Target, the F5/8 type C domain of mouse lactadherin: CSEPLGLKNNTIPDSQMSASSSYKTWNLRAFGWYPHLGRLDNQGKINAWTAQSNSAKEWLQVDLGTQRQVTGIITQGARDFGHIQYVASYKVAHSDDGVQWTVYEEQGSSKVFQGNLDNNSHKKNIFEKPFMARYVRVLPVSWHNRITLRLELLGC

Starting nanobody: QLQLVESGGGLVQAGGSMRLSCAASGTSSVEAWGWHRQAPGKQRELVAKILDSITDYDDSVKGRFTISRDNTKNTVYLQMNSLKVEDTAVYYCAAKLGYLSENLYWGQGTQVTVSS

Computed backbone of the complex, before any changes:
């Protein structure tokens, strides 16, 4: 199965999206690039999640509300008035309790997915080994300009 | 390229009012504006900023200063009321072209002098 799990259509509420940090333009709370903005095809001047820093310690998390089968992911970058930002590669981690995390592996090692190459194209990645989880994290590995992300999770 | 020009400064008595303007020339719209000031012997400090319609102020000027913008003229204003001698400084406007950019464009400054 490869159905959208509810980020784009808001079935997953804003309260179930979280991140390691969020960048705030000029340090204003009203101008934050918060995790709940990181929904595929979100529009606006501030239309994506952006991490506070460019570091591989950053993450974006989705709480699916209950254990779901996750079969894939679609990612997207964003534009900031002519400047483009995107996550170019990433790992995925998952959890049942939000505390103990498993990094997704293929061939016995952590899988680094190819992400985006521009600010707006969808990049779909299918998990060779679908997993059951309640929580999913995207772990950026490389990026262009800023760690900036919109996404959808696929499953059933 | 973006150029910022301040105007409206001068001499005013304590308790008076003054309005500063800063206009941007060039082809780019300014997305966020700030007013900074630098008193003699002190570092430049941010006193007011506006992003879209949301404003924020340094505590020293809250209730006395008002920042506003006119997007049709690509211009930001600073209305300064109840001026104090401590407000004497060179006032600089600053502009951001993108919300994720750390780069600021600066004007050359306008002198505001508040006499007792």
């Amino acid at each position: 199965c490869s159905e959208p799990l509810g980020l784009k259509n808001n079935t997953i509420p804003d309260s179930q999206m979280s991140a390691s940090s969020s960048y705030k333009t000029w340090n204003l709370r009203a101008f934050g690039w918060y995790p709940h903005l990181g929904r595929l095809d979100n529009q606006g001047k501030i239309n994506a999640w952006t991490a506070q820093s460019n570091s591989a310690k950053e993450w974006l998390q989705v709480d699916l509300g209950t254990q779901r089968q996750v079969t894939g992911i679609i990612t997207q970058g964003a534009r900031d008035f002519g400047h483009i930002q995107y996550v170019a590669s990433y790992k995925v981690a998952h959890s049942d309790d939000g505390v103990q995390w498993t990094v997704y592996e293929e061939q016995g090692s952590s899988k680094v997915f190819q992400g985006n190459l521009d600010n707006n194209s969808h990049k779909k990645n299918i998990f060779e080994k679908p997993f059951m989880a309640r929580y999913v994290r995207v772990l950026p590995v490389s990026w262009h300009n800023r760690i900036t992300l919109r996404l959808e999770l696929l499953g059933c | 390229q973006l150029q910022l020009v301040e105007s409206g400064g001068g001499l005013v008595q304590a308790g008076g009012s003054m309005r500063l303007s800063c206009a941007a020339s060039g082809t780019s719209s300014v997305e966020a504006w700030g007013w900074h000031r630098q008193a003699p012997g002190k570092q430049r400090e941010l006193v007011a900023k506006i992003l879209d319609s949301i404003t924020d102020y340094d505590d020293s000027v809250k209730g006395r200063f008002t920042i506003s913008r006119d997007n049709t003229k690509n211009t930001v204003y600073l209305q300064m009321n109840s001026l104090k001698v401590e407000d004497t400084a060179v006032y600089y406007c600053a502009a951001k072209l993108g919300y994720l950019s750390e780069n600021l464009y600066w004007g050359q400054g306008t002198q505001v002098t508040v006499s007792s």

The site consists mostly of target loops. T25, W26, L28 and F31 form a largely hydrophobic patch that meets the binder's CDR2, while K45 and F81 face CDR1. CDR3 reaches across target Y23, W33, I46, T50, D80, Q85 and R146. Numbering is sequential along each chain, not by an antibody scheme. Nothing here has been assayed: the structures and all effects on binding are model predictions. The template is the best design so far, initially the starting nanobody.

## Variant 1: S28D, S53G, K96P, Y99I

Binder S28 and S53 make no lasting contact, and K96 lies against target W26. Binder Y99 touches target T25, F31, I46 and F81, with backbone hydrogen bonds to T25 and D80. By the score, the variant is level with the template. The pose shifts: I99 keeps only target F81, P96 stays on W26, and new hydrogen bonds form to target W26 and N27, perhaps offsetting the losses.

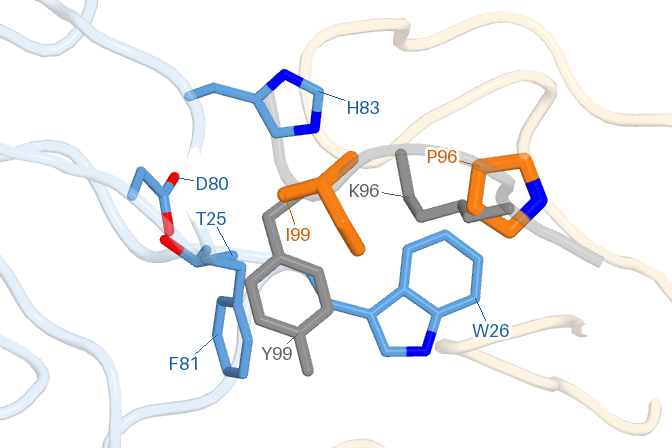
Y99I and K96P, with the old binder laid onto the new pose, old side chains gray, new ones orange, and target T25, W26, D80 and F81 blue. Here and below, any dashes link polar atoms that lie close in one sampled model; the text goes by what most predictions agree on, which may be fewer bonds.

## Variant 2: L51V, Y99F

Binder L51 touches target T25, W26, L28 and F31, sharing T25 and F31 with Y99. The score is essentially unchanged. V51 reaches only target L28 and F31, while F99 keeps the backbone bonds and trades target F81 for W33 and K45. The tyrosine hydroxyl appears dispensable.

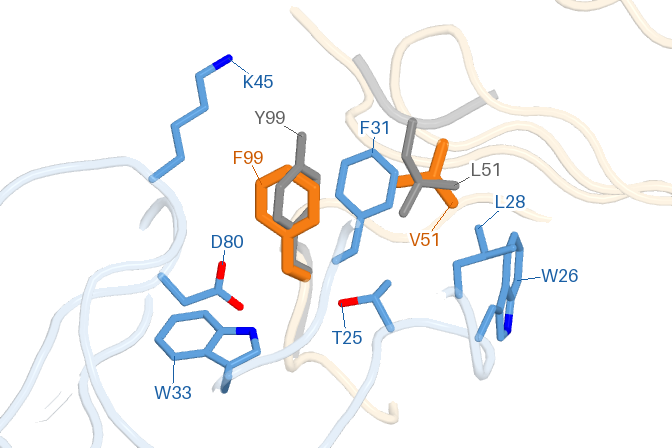
Y99F and L51V among target T25, W26, L28, F31, W33, K45 and D80.

## Variant 3: E31N, K49L, D52W, I54L

Binder E31 forms a salt bridge with target K45, K49 hydrogen-bonds to the backbone of target W26, and D52 and I54 touch target F31. This combination is far inferior by the score. No reliable pose emerges, so the cost of removing three charges cannot be separated from that of adding bulk.

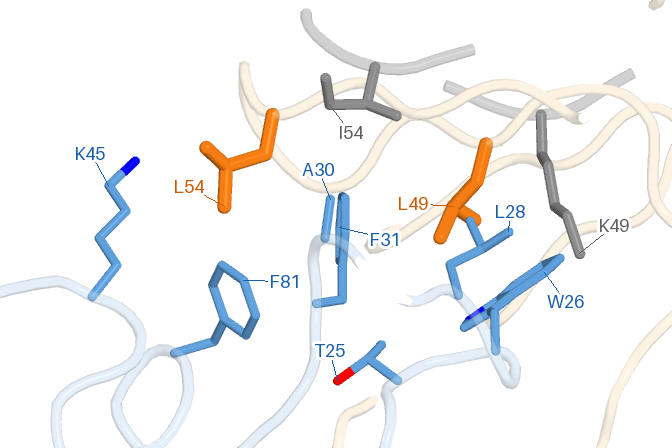
K49L and I54L near target W26, L28 and F31.

## Variant 4: D56F, K96L

Binder D56 rests on target L28, and K96 on target W26. The score places the variant far below the template, and its pose is uncertain. A hydrophobic neighbor on the target is apparently not enough reason to make a charged residue hydrophobic, though either mutation could be responsible.

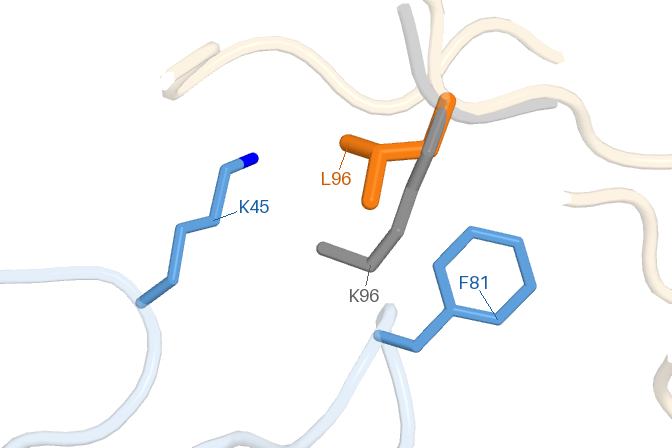
K96L with target K45 and F81, the old binder laid onto the new pose.

## Variant 5: D52Y

Binder D52 sits against target F31. With tyrosine there, the design is greatly inferior by the score and cannot be placed confidently. This single mutation suggests that position 52 needs its charge, lacks room for a ring, or both.

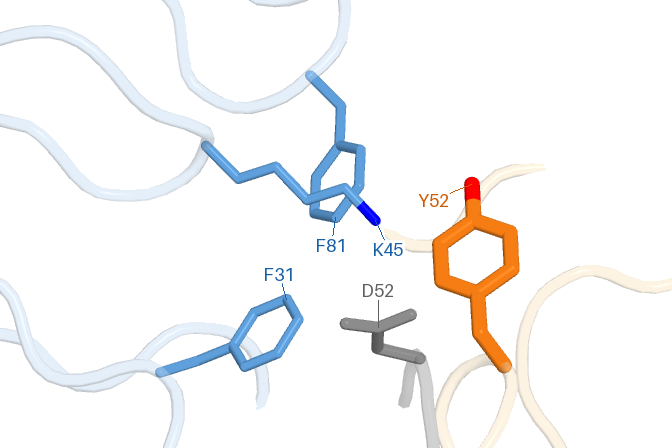
D52Y beside target F31, K45 and F81.

## Variant 6: D52L, K96F, G98K, S101N

Binder D52 and K96 contact target F31 and W26 respectively. In CDR3, G98 grazes target D80 and F81, and S101 grazes D80. The result is far inferior by the score, with no dependable pose. Losing the acid at 52 or the flexible glycine could matter, but neither is isolated.

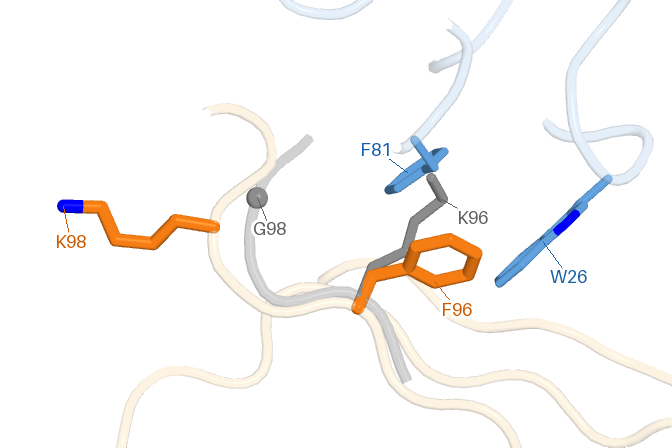
K96F and G98K with target W26 and F81, the old binder laid onto the new pose.

## Variant 7: S101N

Binder S101 only brushes target D80. Its mutation alone leaves the score about where it was. N101 adds a backbone hydrogen bond to target D80 and a hydrogen bond to H83, which may merely repay the cost of displacing water. S101N alone is therefore unlikely to explain variant 6.

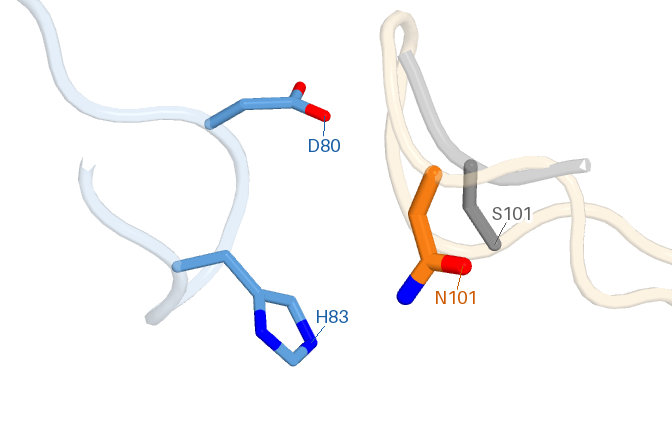
S101N beside target D80 and H83.

## Variant 8: D52V, K96Y, L100N, L104Y

Binder L100 nestles among target Y23, W33, T50, D80, Q85 and R146. Binder K96 and L104 touch target W26, and D52 touches F31. By the score this variant is much inferior, and its pose is unresolved. A polar asparagine plausibly suits the leucine's pocket poorly, although the other mutations confound that reading.

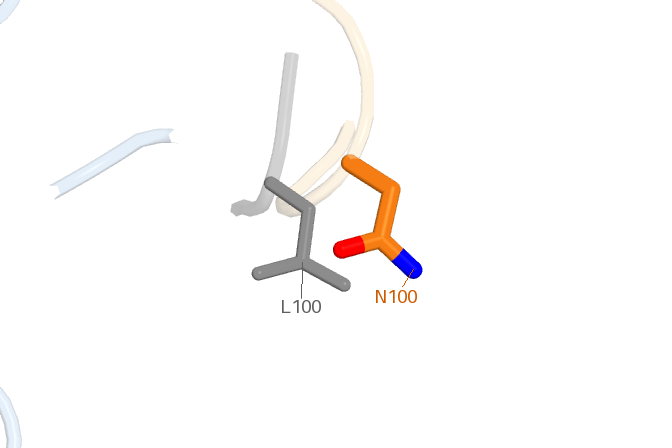
L100N, with the old binder laid onto the new pose and no target residue close enough to draw.

## Variant 9: Y99P

Binder Y99 holds target T25 and D80 through backbone hydrogen bonds and lies against F31, I46 and F81. Proline proves far inferior by the score, leaving no trustworthy pose. Since variant 1 tolerates losing both the ring and those bonds, proline's restriction of the CDR3 backbone is the likelier cause.

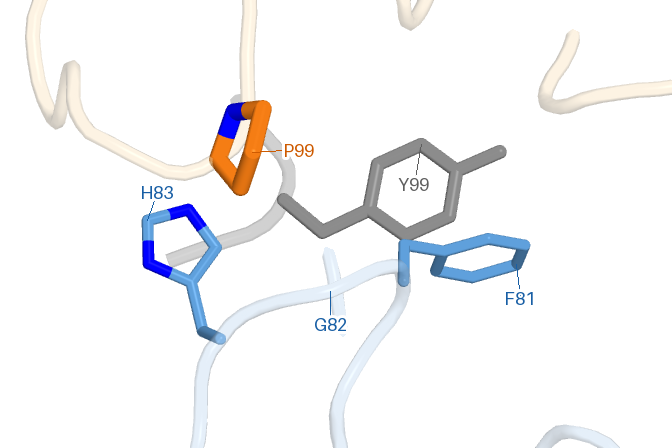
Y99P with target F81, G82 and H83, the old binder laid onto the new pose.

## Variant 10: A32W

Binder A32, in CDR1, touches target W26. The score ranks the mutant as far inferior. Its pose is too uncertain to read, but tryptophan probably overfills a space that suits a methyl group.

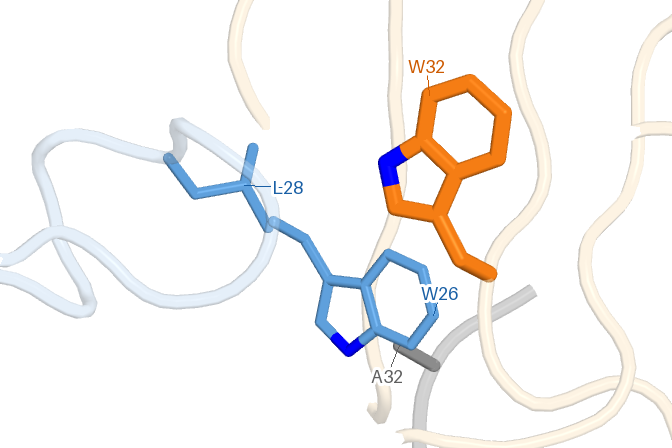
A32W near target W26 and L28.

## Variant 11: L51I, I54V

Binder L51 lies across target T25, W26, L28 and F31, and I54 meets F31. The pair is far superior by the score and becomes the template. Both new residues keep the same partners, and binder K96 gains target T25. The contacts hardly explain so large a gain; a beta-branched residue at 51 and a smaller one at 54 may together fit the patch more closely.

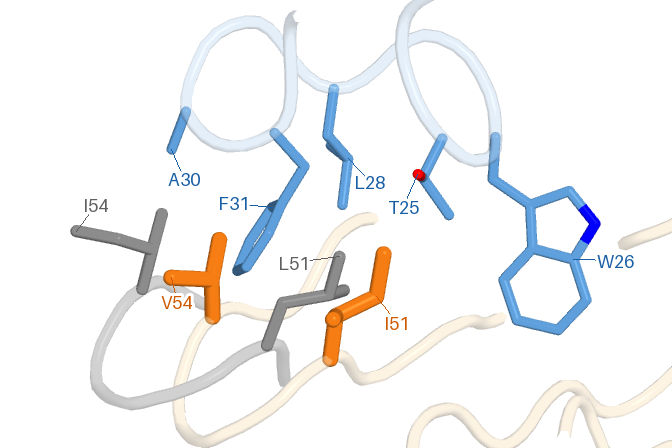
L51I and I54V against target T25, W26, L28 and F31.

## Variant 12: D56E, E102D

Binder D56 touches target L28, and E102 forms a salt bridge with target R146. The variant is inferior to the new template by the score. Both contacts survive, and D102 hydrogen-bonds to target Y23. Despite gains at target K45 and F81, binder I51 loses T25 and W26, so looser CDR2 packing may be the cost.

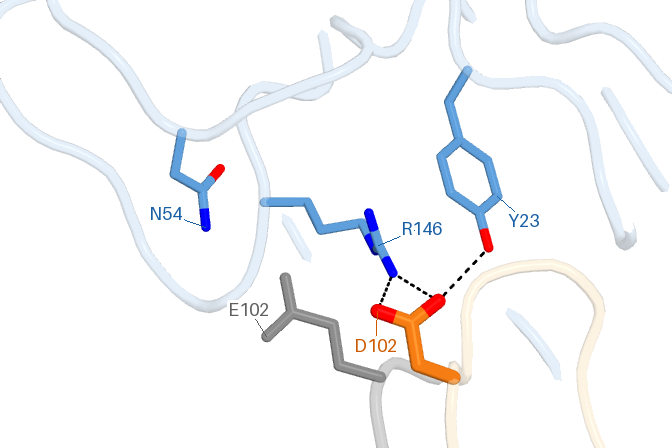
E102D with target Y23, N54 and R146.

## Variant 13: D52F, K96I, Y99F, L100Y

Binder D52 touches target F31, and K96 touches T25 and W26. Binder Y99 covers target F31, I46 and F81, while L100 fills the pocket by Y23 and W33. The score shows a much inferior design, with no credible pose. Y99F is tolerated in variant 2, so suspicion falls on the others, especially the new rings at 52 and 100.

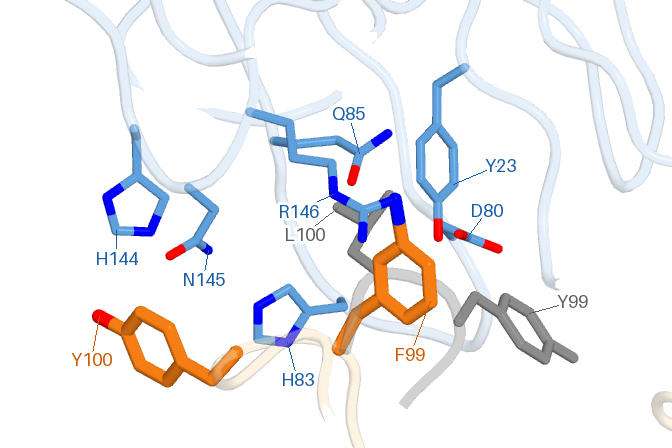
Y99F and L100Y near target Y23, D80, Q85 and R146, the old binder laid onto the new pose.

## Variant 14: E31L, K49L, D52W, V54M

In this template, binder E31 touches target F81, K49 engages W26 and L28, and D52 and V54 meet F31. This set is far inferior by the score and has no settled pose. It shares K49L and D52W with variant 3, which points to the lost lysine hydrogen bond or the ring at 52 without separating them.

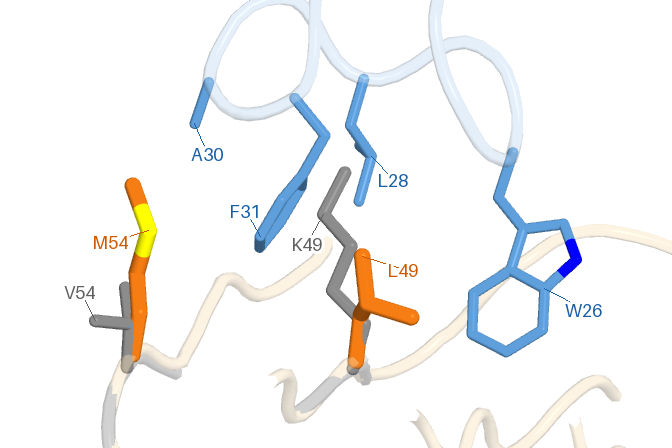
K49L and V54M with target W26, L28 and F31, the old binder laid onto the new pose.

## Variant 15: D52E, D56E

Binder D52 and D56 contact target F31 and L28 respectively. Lengthening both gives a slightly inferior score. The contacts persist and E52 reaches target K45 in a salt bridge, but binder Y99 loses target F31. Retaining the acid may be why this change at 52 preserves a confident pose.

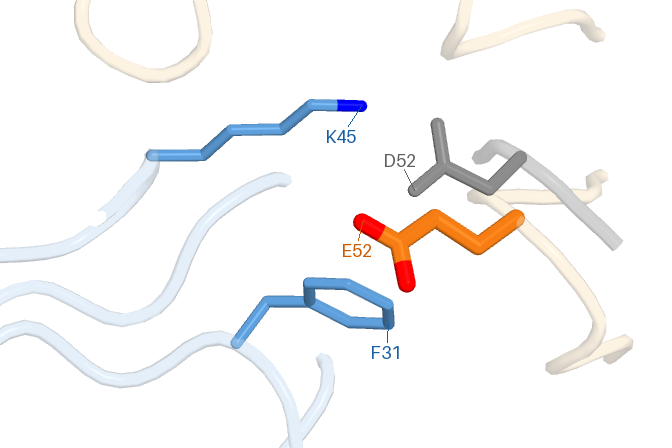
D52E beside target F31 and K45.

## Variant 16: S29Y, E31V, D52E, D56E

The same two glutamates come with mutations at binder S29, which has no stable contact, and E31, which touches target F81. Superior by the score, this variant becomes the template with all four mutations. Y29 and V31 both lie against target F81, and E52 again pairs with K45. Comparison with variant 15 credits the two CDR1 mutations jointly, probably for giving the phenyl ring more hydrophobic cover.

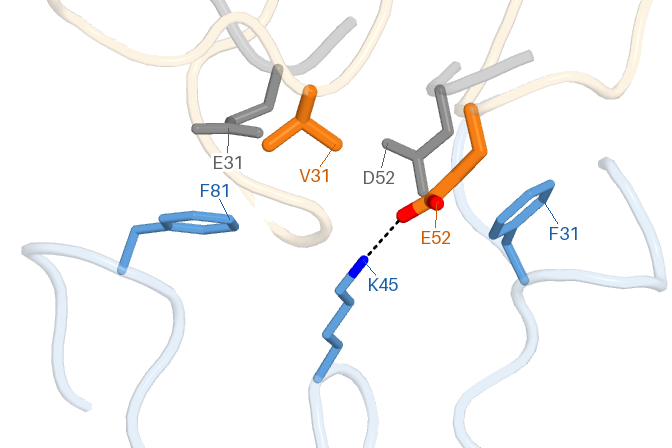
D52E and E31V with target F31, K45 and F81.

## Variant 17: E102D

Binder E102 hydrogen-bonds to target Y23 and pairs with R146. The score barely distinguishes the shorter acid from the template. D102 keeps both interactions, so either length seems to serve. This hints that D56E is the burden in variant 12, though the backgrounds differ.

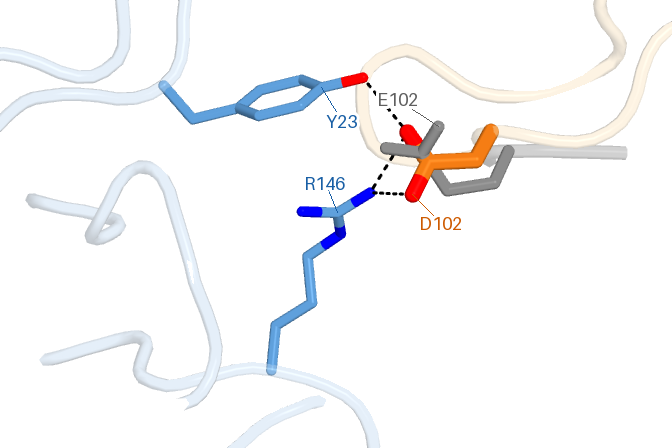
E102D beside target Y23 and R146.

## Variant 18: E52Y, K96V, G98R, Y99F

Binder E52 engages target F31 and K45, K96 touches W26, and G98 skims D80 and F81. Binder Y99 spans target T25, F31, W33, K45, I46 and F81. By the score the variant is greatly inferior, and no pose is reliable. Tyrosine at 52 is a likely contributor given variant 5, and arginine at 98 may also crowd the loop.

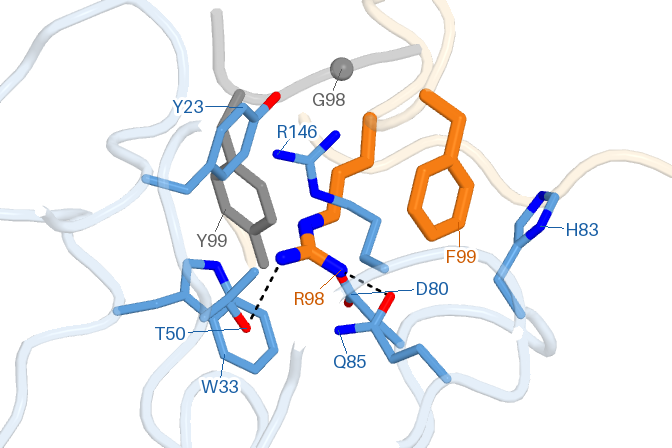
Y99F and G98R near target Y23, W33, D80 and R146, the old binder laid onto the new pose.

## Variant 19: W33M

The binder's own W33 makes only glancing contact with target W26. Methionine is slightly superior by the score and is carried forward. Its contact is just as marginal, so the interface contacts do not explain the gain.

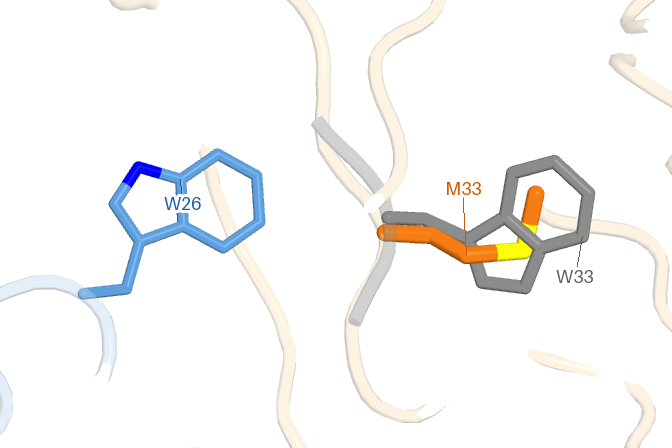
Binder W33M beside target W26.

## The resulting design

Variant 19 is the best overall, far superior to the start by the score. It carries S29Y, E31V, W33M, L51I, D52E, I54V and D56E, and its predicted interface is confident.

Final sequence: QLQLVESGGGLVQAGGSMRLSCAASGTSYVVAMGWHRQAPGKQRELVAKIIESVTEYDDSVKGRFTISRDNTKNTVYLQMNSLKVEDTAVYYCAAKLGYLSENLYWGQGTQVTVSS

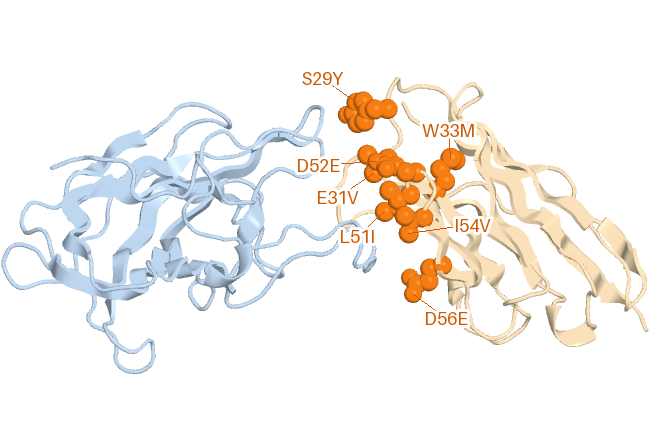
The whole final complex, with the target pale blue, the binder pale orange, and side chains that differ from the start as orange spheres.

## What the target wants

The predictions favor compact aliphatic residues on the target patch around L28 and F31, with binder I51 and V54 together giving the largest gain. They also favor hydrophobic cover for target F81, supplied by Y29 and V31. Around target W26, the preferred design keeps a small A32, the K49 hydrogen bond, and packing from K96 and L104.

In CDR3, binder Y99 and L100 carry the broadest modelled contacts, including backbone bonds to target T25, D80 and R146. Position 99 accepts phenylalanine or isoleucine in the combinations of variants 1 and 2. Leucine is the safe choice at 100, though it is never varied alone. Acids suit binder 52, near target K45, and 102, opposite R146. E56 is carried along without evidence of a benefit of its own.

The predictions disfavor proline at 99, tryptophan at 32 and tyrosine at 52. Every combination with a hydrophobic residue at 52, an aromatic or branched aliphatic one at 96, leucine at 49 or a basic residue at 98 also fares badly, although individual blame is uncertain. Modest changes of shape are a better prospect than added bulk in the middle of the interface, and an extra hydrogen bond or salt bridge does not guarantee stronger predicted binding.